Interviewer: How does a small protein cover a surface where greasy side chains lie among charges and exposed backbone? That is the problem at this site on a two component LuxR family transcriptional regulator from Sphingomonadaceae.

The target sequence is: MTETRSIAVVAERHIFYNAGLAAMLRREVGFAKVIRVHDYGSLAKILSTEFSVDFLALDFDLPGSSGLATIRELHEKQPAMRMAVFSDRTDLREVLSIISAGAHGFIPKQIGNGAELLKALQTVEEDGIFVPAELLERQRPQGDENEDEETINLEALSGLTDREQQVIRLLLAGHTNKVIARELGISPSTVKVHVHAAFRTLGVHSRLAALAALRVTRRTGTEA

The starting minibinder, 82 residues long, is: MSNEEILKALEKRLIEELKKAAESGNVDELKEFLAMVRKLLEEALEKGESDEYLRRIGRTMVYGHQVIAGFMSIEEVEKELS

Modelled complex:
Amino acid sequence: MTETRSIAVVAERHIFYNAGLAAMLRREVGFAKVIRVHDYGSLAKILSTEFSVDFLALDFDLPGSSGLATIRELHEKQPAMRMAVFSDRTDLREVLSIISAGAHGFIPKQIGNGAELLKALQTVEEDGIFVPAELLERQRPQGDENEDEETINLEALSGLTDREQQVIRLLLAGHTNKVIARELGISPSTVKVHVHAAFRTLGVHSRLAALAALRVTRRTGTEA
Amino acid sequence: MSNEEILKALEKRLIEELKKAAESGNVDELKEFLAMVRKLLEEALEKGESDEYLRRIGRTMVYGHQVIAGFMSIEEVEKELS
């Protein structure tokens, strides 16, 4: 089987941030090649030379770009390319405008830690849409959760098929669905199916929750 | 139709489409629905609709894609939309 090349571009003016994003895309997300550019002219040249670019990490304020107009043009010309837009902006309307223009992610440059940044990049790479949760959360009173009776136990783990267990272990170890697919010799679409089924069985809503759930062994009761 | 009625209909349809996709293993119809939601969000932004209206449409679109990618469950979406 011919290995499919996967190419990402980082278009970011700041050398250190650009290098850090490129390293994460290469090493953690698993792109085979990552091209770094620092302005729109260089980005446009890369895209016009018919490189098959699968992922773009784009600074909203990239020198030579025109904000939303640039995002719309890139999406129209490269509809299969996933685009994560980075910005200092936190305004709901600006973020939603960026997403509606065709971006698949809005990532604040002040994002607080590498795990959250990796999650955001993985979300965009895997056909999700990333927006900081606090921008979309409803305004609600605290203390709305009464979660104490949720049972996480060995029975939940035994409810997973062997394949689902393999997938969930690799996912919790920080591998992307693409890497998991390669390790297990199955398609990324098949990995997604197993992940969805495993999360349902575990009663969890995120990778971090799944990790936490697997470390807790209590409440031997049966779940209905 | 009032804005609240539209929002509730979108949120209800999201749950229906998510469940159908989970049962069938096919996300094509769900993705078509989410593409329609993206267009509605674009229209709402152009019309200057309220932040809450925009937030709820944005939530519908984002949560649908998060389930497809495996970062949210249908149960989590139901909890966040309720």

Designer: It has to bury the nonpolar parts while finding partners for polar groups that lose their water. The starting binder approaches mainly with helices 2 and 3. All structures and binding outcomes here are computed predictions, not measurements.

Interviewer: The first step mutates the binder with E42D+D51K+A69L. E42 and D51 form salt bridges with target R72 and R93 respectively, while A69 grazes target E126. What happens?

Designer: Computed binding goes down sharply, and the binder shifts. D42 hydrogen-bonds to target S100, K51 pairs with target D91, and L69 rests on target T123 and E126. Reversing the charge beside target R93 may hurt, though the mutations cannot be separated.

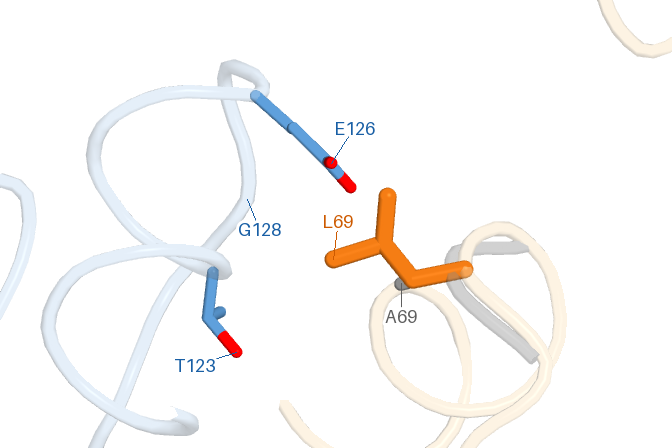
A69L near target T123 and E126, with the old side chain gray, the new one orange and target residues blue. In every panel, a dashed line is a polar contact in that particular model; a bond that most other predictions lack is treated as absent in the text.

Interviewer: Back on the starting design, what about R38H+L81F? R38 in helix 2 hydrogen-bonds to the backbone of target I99, and L81 in helix 4 brushes target R138.

Designer: The modelled interface deteriorates. H38 hardly reaches target I99 and S100, and F81 finds no lasting partner. Histidine is probably too short to replace arginine here.

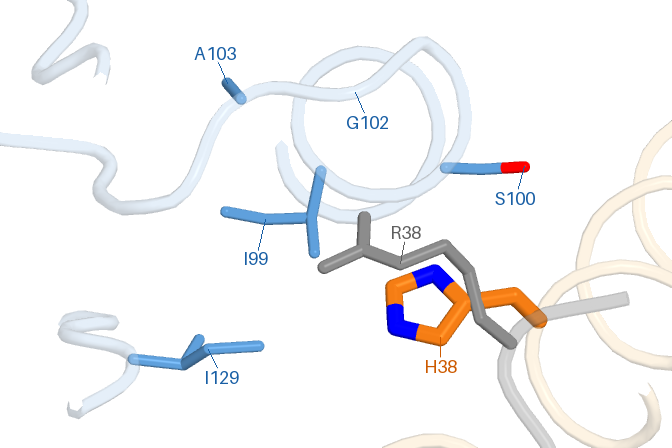
R38H beside target I99, S100 and G102.

Interviewer: Next is G58A+Q66N+F71D. In helix 3, G58 skims target L96 and L136, and Q66 bonds to the backbone of target I129. Loop residue F71 lies against target T123.

Designer: Computed binding goes up, making this the best design so far. A58 packs against target L96, N66 keeps the backbone bond, and D71 hydrogen-bonds to target T123. Alanine plausibly fills a small gap and steadies the helix, but cannot take sole credit.

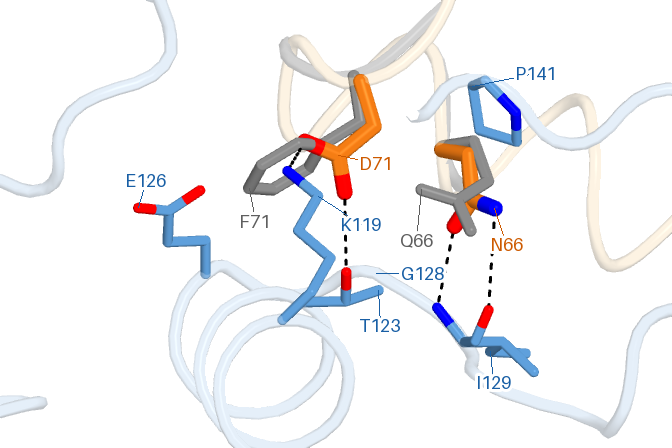
F71D and Q66N with target K119, T123 and I129.

Interviewer: Carrying those forward, take R38M+I68D. R38 bonds to the target's I99 backbone and contacts its S100 and G102. I68 in helix 3 just reaches target R207 and L208.

Designer: Here computed binding goes down. M38 lies on target I99 and S100, and D68 bonds to the backbone of target R207 and L208 in a shifted pose. Methionine cannot donate arginine's hydrogen bond, which may outweigh those gains.

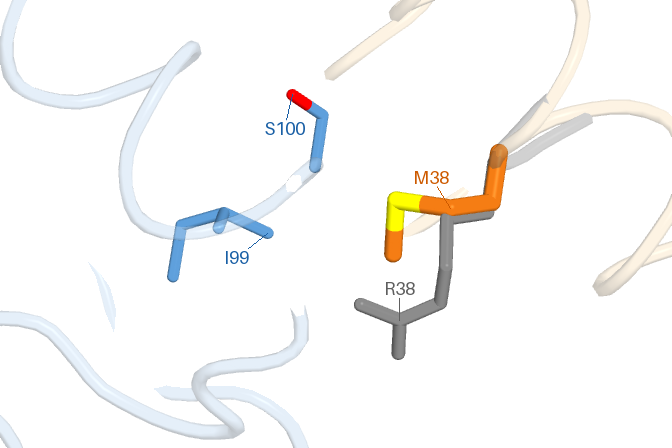
R38M next to target I99 and S100.

Interviewer: And L54W+R55L, in helix 3? L54 leans on target R93, while R55 touches target L92 and bonds to the backbone of target L135.

Designer: The modelled interface deteriorates badly. W54 spreads over target L92, R93 and L96, and L55 keeps only target L92. The binder moves, and its E49 and D51 lose their bonds to target R93. Extra bulk, the missing arginine bond or both could be responsible.

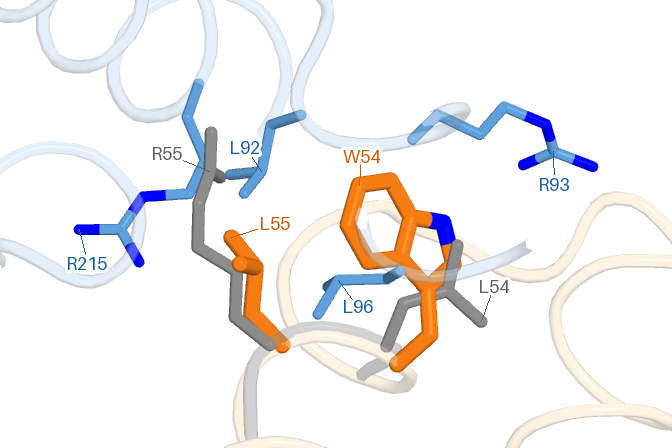
R55L and L54W with target L92, R93 and L96.

Interviewer: What does N66K+E80Y do? N66 holds the backbone of target I129, and E80 in helix 4 forms a salt bridge with target R138.

Designer: It sends computed binding down. The pose changes, K66 has no stable contact, and Y80 only grazes target R138. Two polar links vanish without replacement, which likely explains the decline.

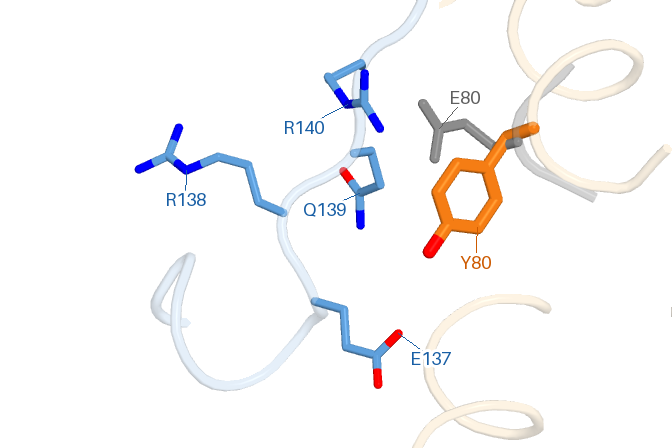
E80Y near target E137, R138 and Q139.

Interviewer: Consider L45F+D71Y+E75S. L45 in helix 2 sits against target R93, L96 and S97, D71 bonds to target T123, and E75 in helix 4 has no regular partner.

Designer: Computed binding goes far down. F45 adds target S100 to leucine's contacts, and Y71 covers target T123 and bonds to target E126. However, binder R55, H65 and A69 each lose an interaction. Perhaps the larger rings disturb the surrounding fit.

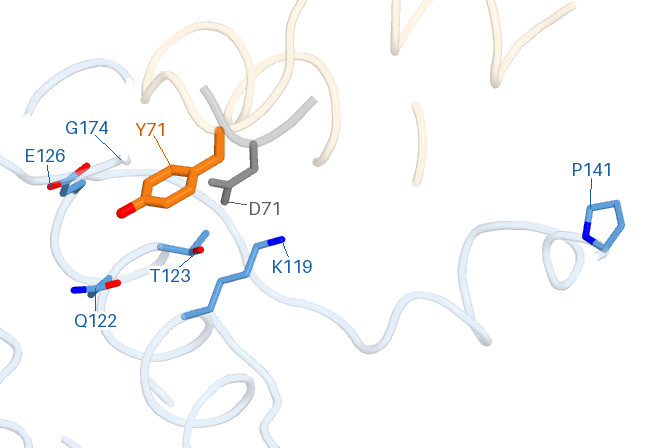
D71Y among target K119, T123 and E126.

Interviewer: How about E42W+M61Y? E42 in helix 2 pairs with target R72, and M61 in helix 3 lies across target I99 and I129.

Designer: The modelled interface improves, so both mutations join the best design so far. W42 rests on target S100, Y61 retains methionine's partners, and binder R38 gains a hydrogen bond to target H75. Broader aromatic packing may more than repay the lost salt bridge, though neither mutation is isolated.

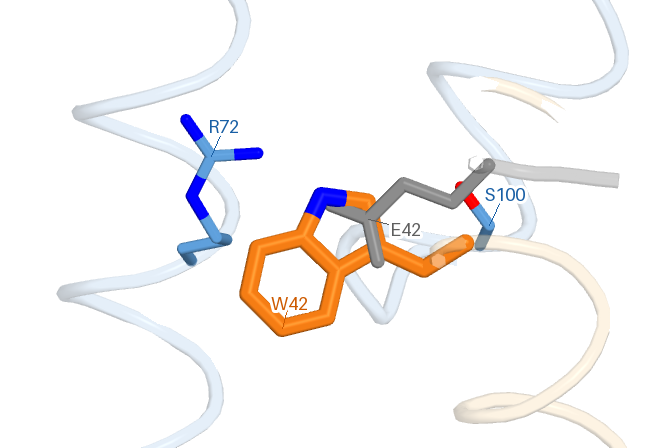
E42W with target R72 and S100.

Interviewer: On that design, the step is L54V+S73T. L54 contacts target R93, and loop residue S73 has no consistent contact.

Designer: Computed binding stays about level, and neither is kept. V54 meets target L96 and T73 meets target R215, while binder L41 loses target L96. The gains and losses seem to cancel.

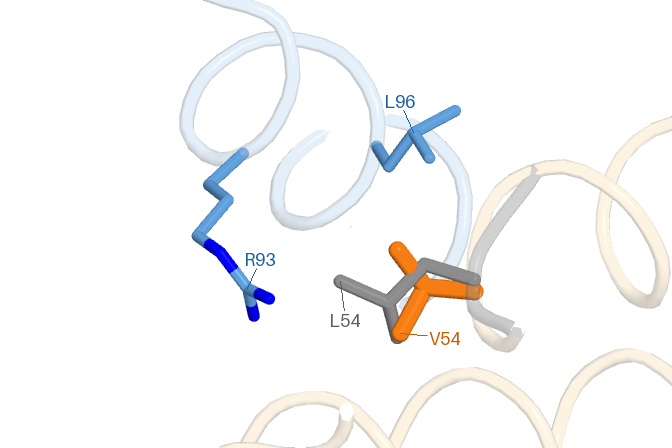
L54V beside target R93 and L96.

Interviewer: Then A22S+R38Q+R59I? A22 in helix 1 has no steady partner. R38 now bonds to target H75 and the target's S100 backbone. R59 in helix 3 bonds to the target's L136 backbone, close to the positive target R138.

Designer: The modelled interface deteriorates, with a change of pose. S22 stays unengaged, Q38 bonds to the target's I99 backbone but misses its H75, and I59 merely packs against target L136. Removing the like-charge pairing apparently does not compensate for losing the arginines' reach and bonding.

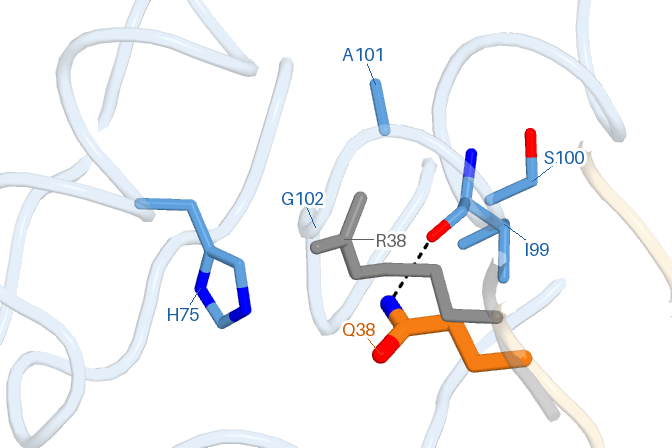
R38Q near target H75, I99 and S100.

Interviewer: What follows from G25L+L41Y? G25 is a loop residue without stable target contact, and L41 in helix 2 nestles against target L96 and S100.

Designer: Computed binding goes down steeply. No reliable pose emerges, so there are no new contacts to interpret. Tyrosine might crowd the interface, or the loop might need glycine's flexibility.

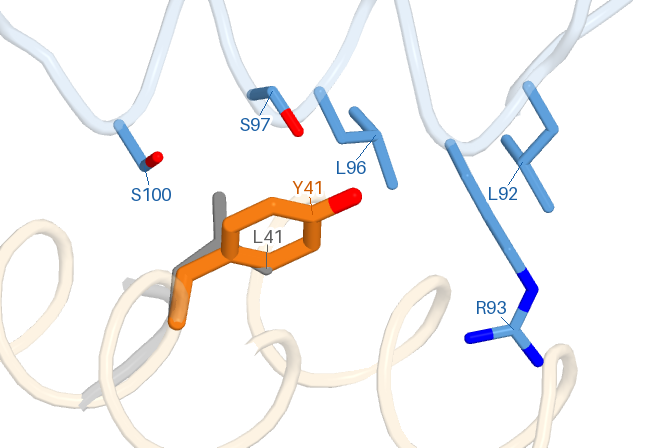
L41Y overlaid on the earlier design's pose, near target L96, S97 and S100.

Interviewer: Take L45M+R55V+I68D. L45 contacts target R93, L96 and S97, R55 has target L92 and the target's L135 backbone, and I68 brushes target D127.

Designer: The modelled interface deteriorates greatly. M45 keeps the same neighbours, V55 touches target L92 and L136 without the backbone bond, and D68 has no firm contact. Binder L41 and A58 both lose target L96, suggesting that the central packing loosens.

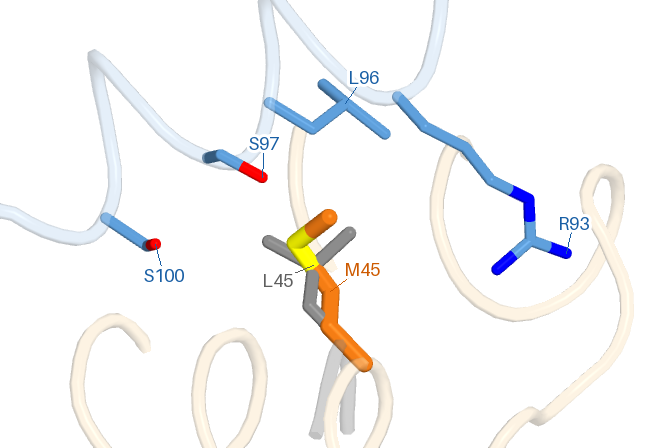
L45M against target R93, L96 and S97.

Interviewer: And R38D+L45N+A69S? R38 bonds to target H75 and S100, L45 occupies that same patch, and A69 in helix 3 touches target E126.

Designer: Down goes computed binding, by a wide margin. In a shifted pose, D38 bonds to target S100, N45 bonds to the target's S97 and R93 backbone, and S69 meets target D127. These new hydrogen bonds probably cannot replace leucine's nonpolar packing and arginine's reach.

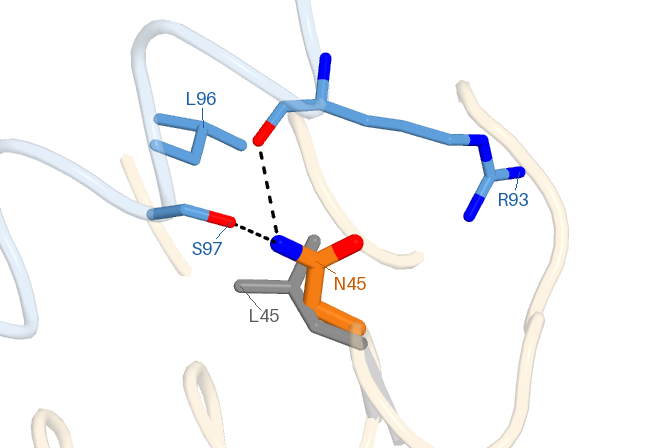
L45N with target R93, L96 and S97.

Interviewer: In helix 4, what about E76R+E80I? E76 has no persistent contact, and E80 now only skims target R138.

Designer: The modelled interface is about as good as before, so the best design so far stands. The pose moves, R76 grazes target R140, P141 and E147, and I80 holds nothing steadily. Such fleeting contacts presumably count for little.

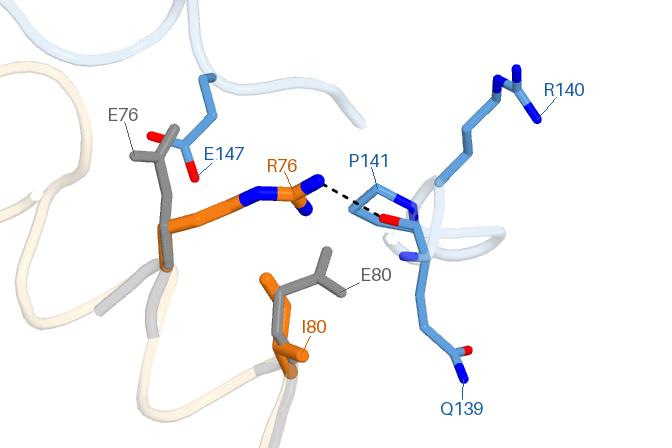
E76R and E80I near target R140, P141 and E147.

Interviewer: Now G25T+E80F, again with G25 unengaged and E80 just reaching target R138?

Designer: Computed binding is essentially unchanged, and neither mutation is carried forward. Neither new side chain settles on the target. Since the loop accepts threonine, glycine looks dispensable, which points suspicion at L41Y in the earlier pair without proving it.

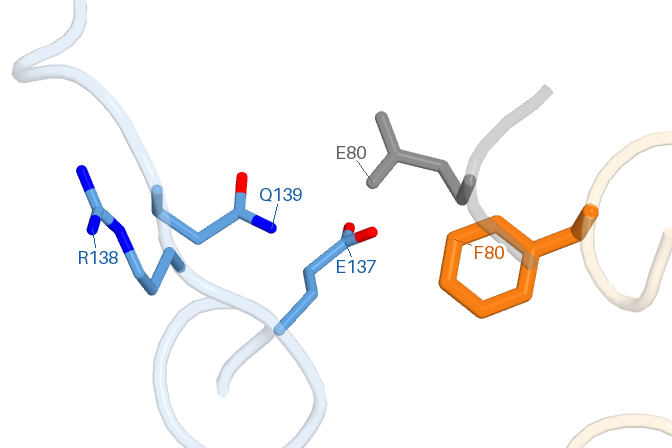
E80F beside target E137, R138 and Q139.

Interviewer: What happens with V67A+D71F? V67 in helix 3 lacks a stable contact. D71 pairs with target K119 and bonds to target T123, close to the negative target E126.

Designer: Computed binding goes up, and both are kept. A67 brushes target L208, while F71, the starting residue restored, spreads over target T123, E126, G128 and T176. Wider packing and relief of charge repulsion may outweigh the lost polar bonds, although V67A could contribute. The earlier F71D may simply have travelled with helpful companions.

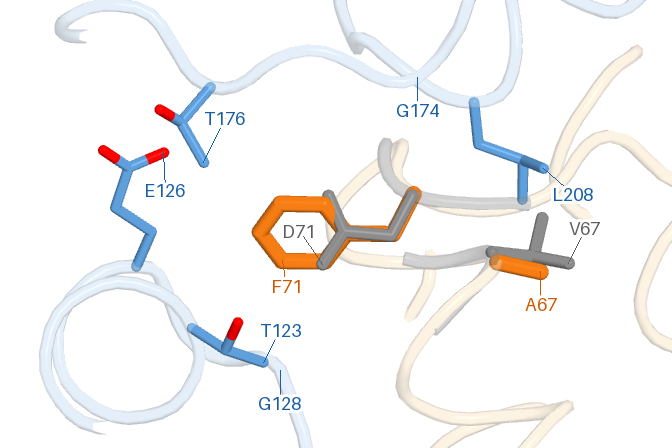
D71F and V67A with target T123, E126, T176 and L208.

Interviewer: Which design is best overall?

Designer: The one carrying E42W+G58A+M61Y+Q66N+V67A. Its computed binding is far above that of the start, and its interface is predicted with confidence.

Its sequence is: MSNEEILKALEKRLIEELKKAAESGNVDELKEFLAMVRKLLWEALEKGESDEYLRRIARTYVYGHNAIAGFMSIEEVEKELS

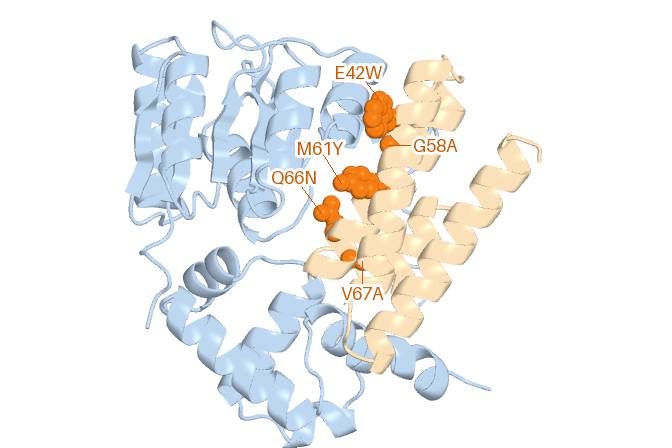
The whole final complex, with the target pale blue, the binder pale orange and side chains that differ from the start as orange spheres.

Interviewer: So what does this target want from a binder?

Designer: The predictions favor a closely fitted nonpolar centre, bearing in mind that every mutation comes in company. On binder helix 2, that means leucines at 41 and 45 and tryptophan at 42, along the target helix from R93 to S100. On helix 3, a small alanine at 58 meets target L96, and tyrosine at 61 covers target I99 and I129. Phenylalanine at binder position 71 extends the packing around target T123.

Around that centre, they favor polar side chains that reach the target's backbone: binder arginines at 38, 55 and 59, and an amide at 66. An aspartate at 51 complements target R93. Binder positions 73, 76 and 80 look more tolerant.

They argue against replacing those arginines, putting lysine at binder position 51 or 66, putting aspartate at 68, or forcing aromatic rings into 41, 45 or 54. At 45, leucine remains the safest choice, since aromatic, flexible and polar replacements all accompany large falls in computed binding.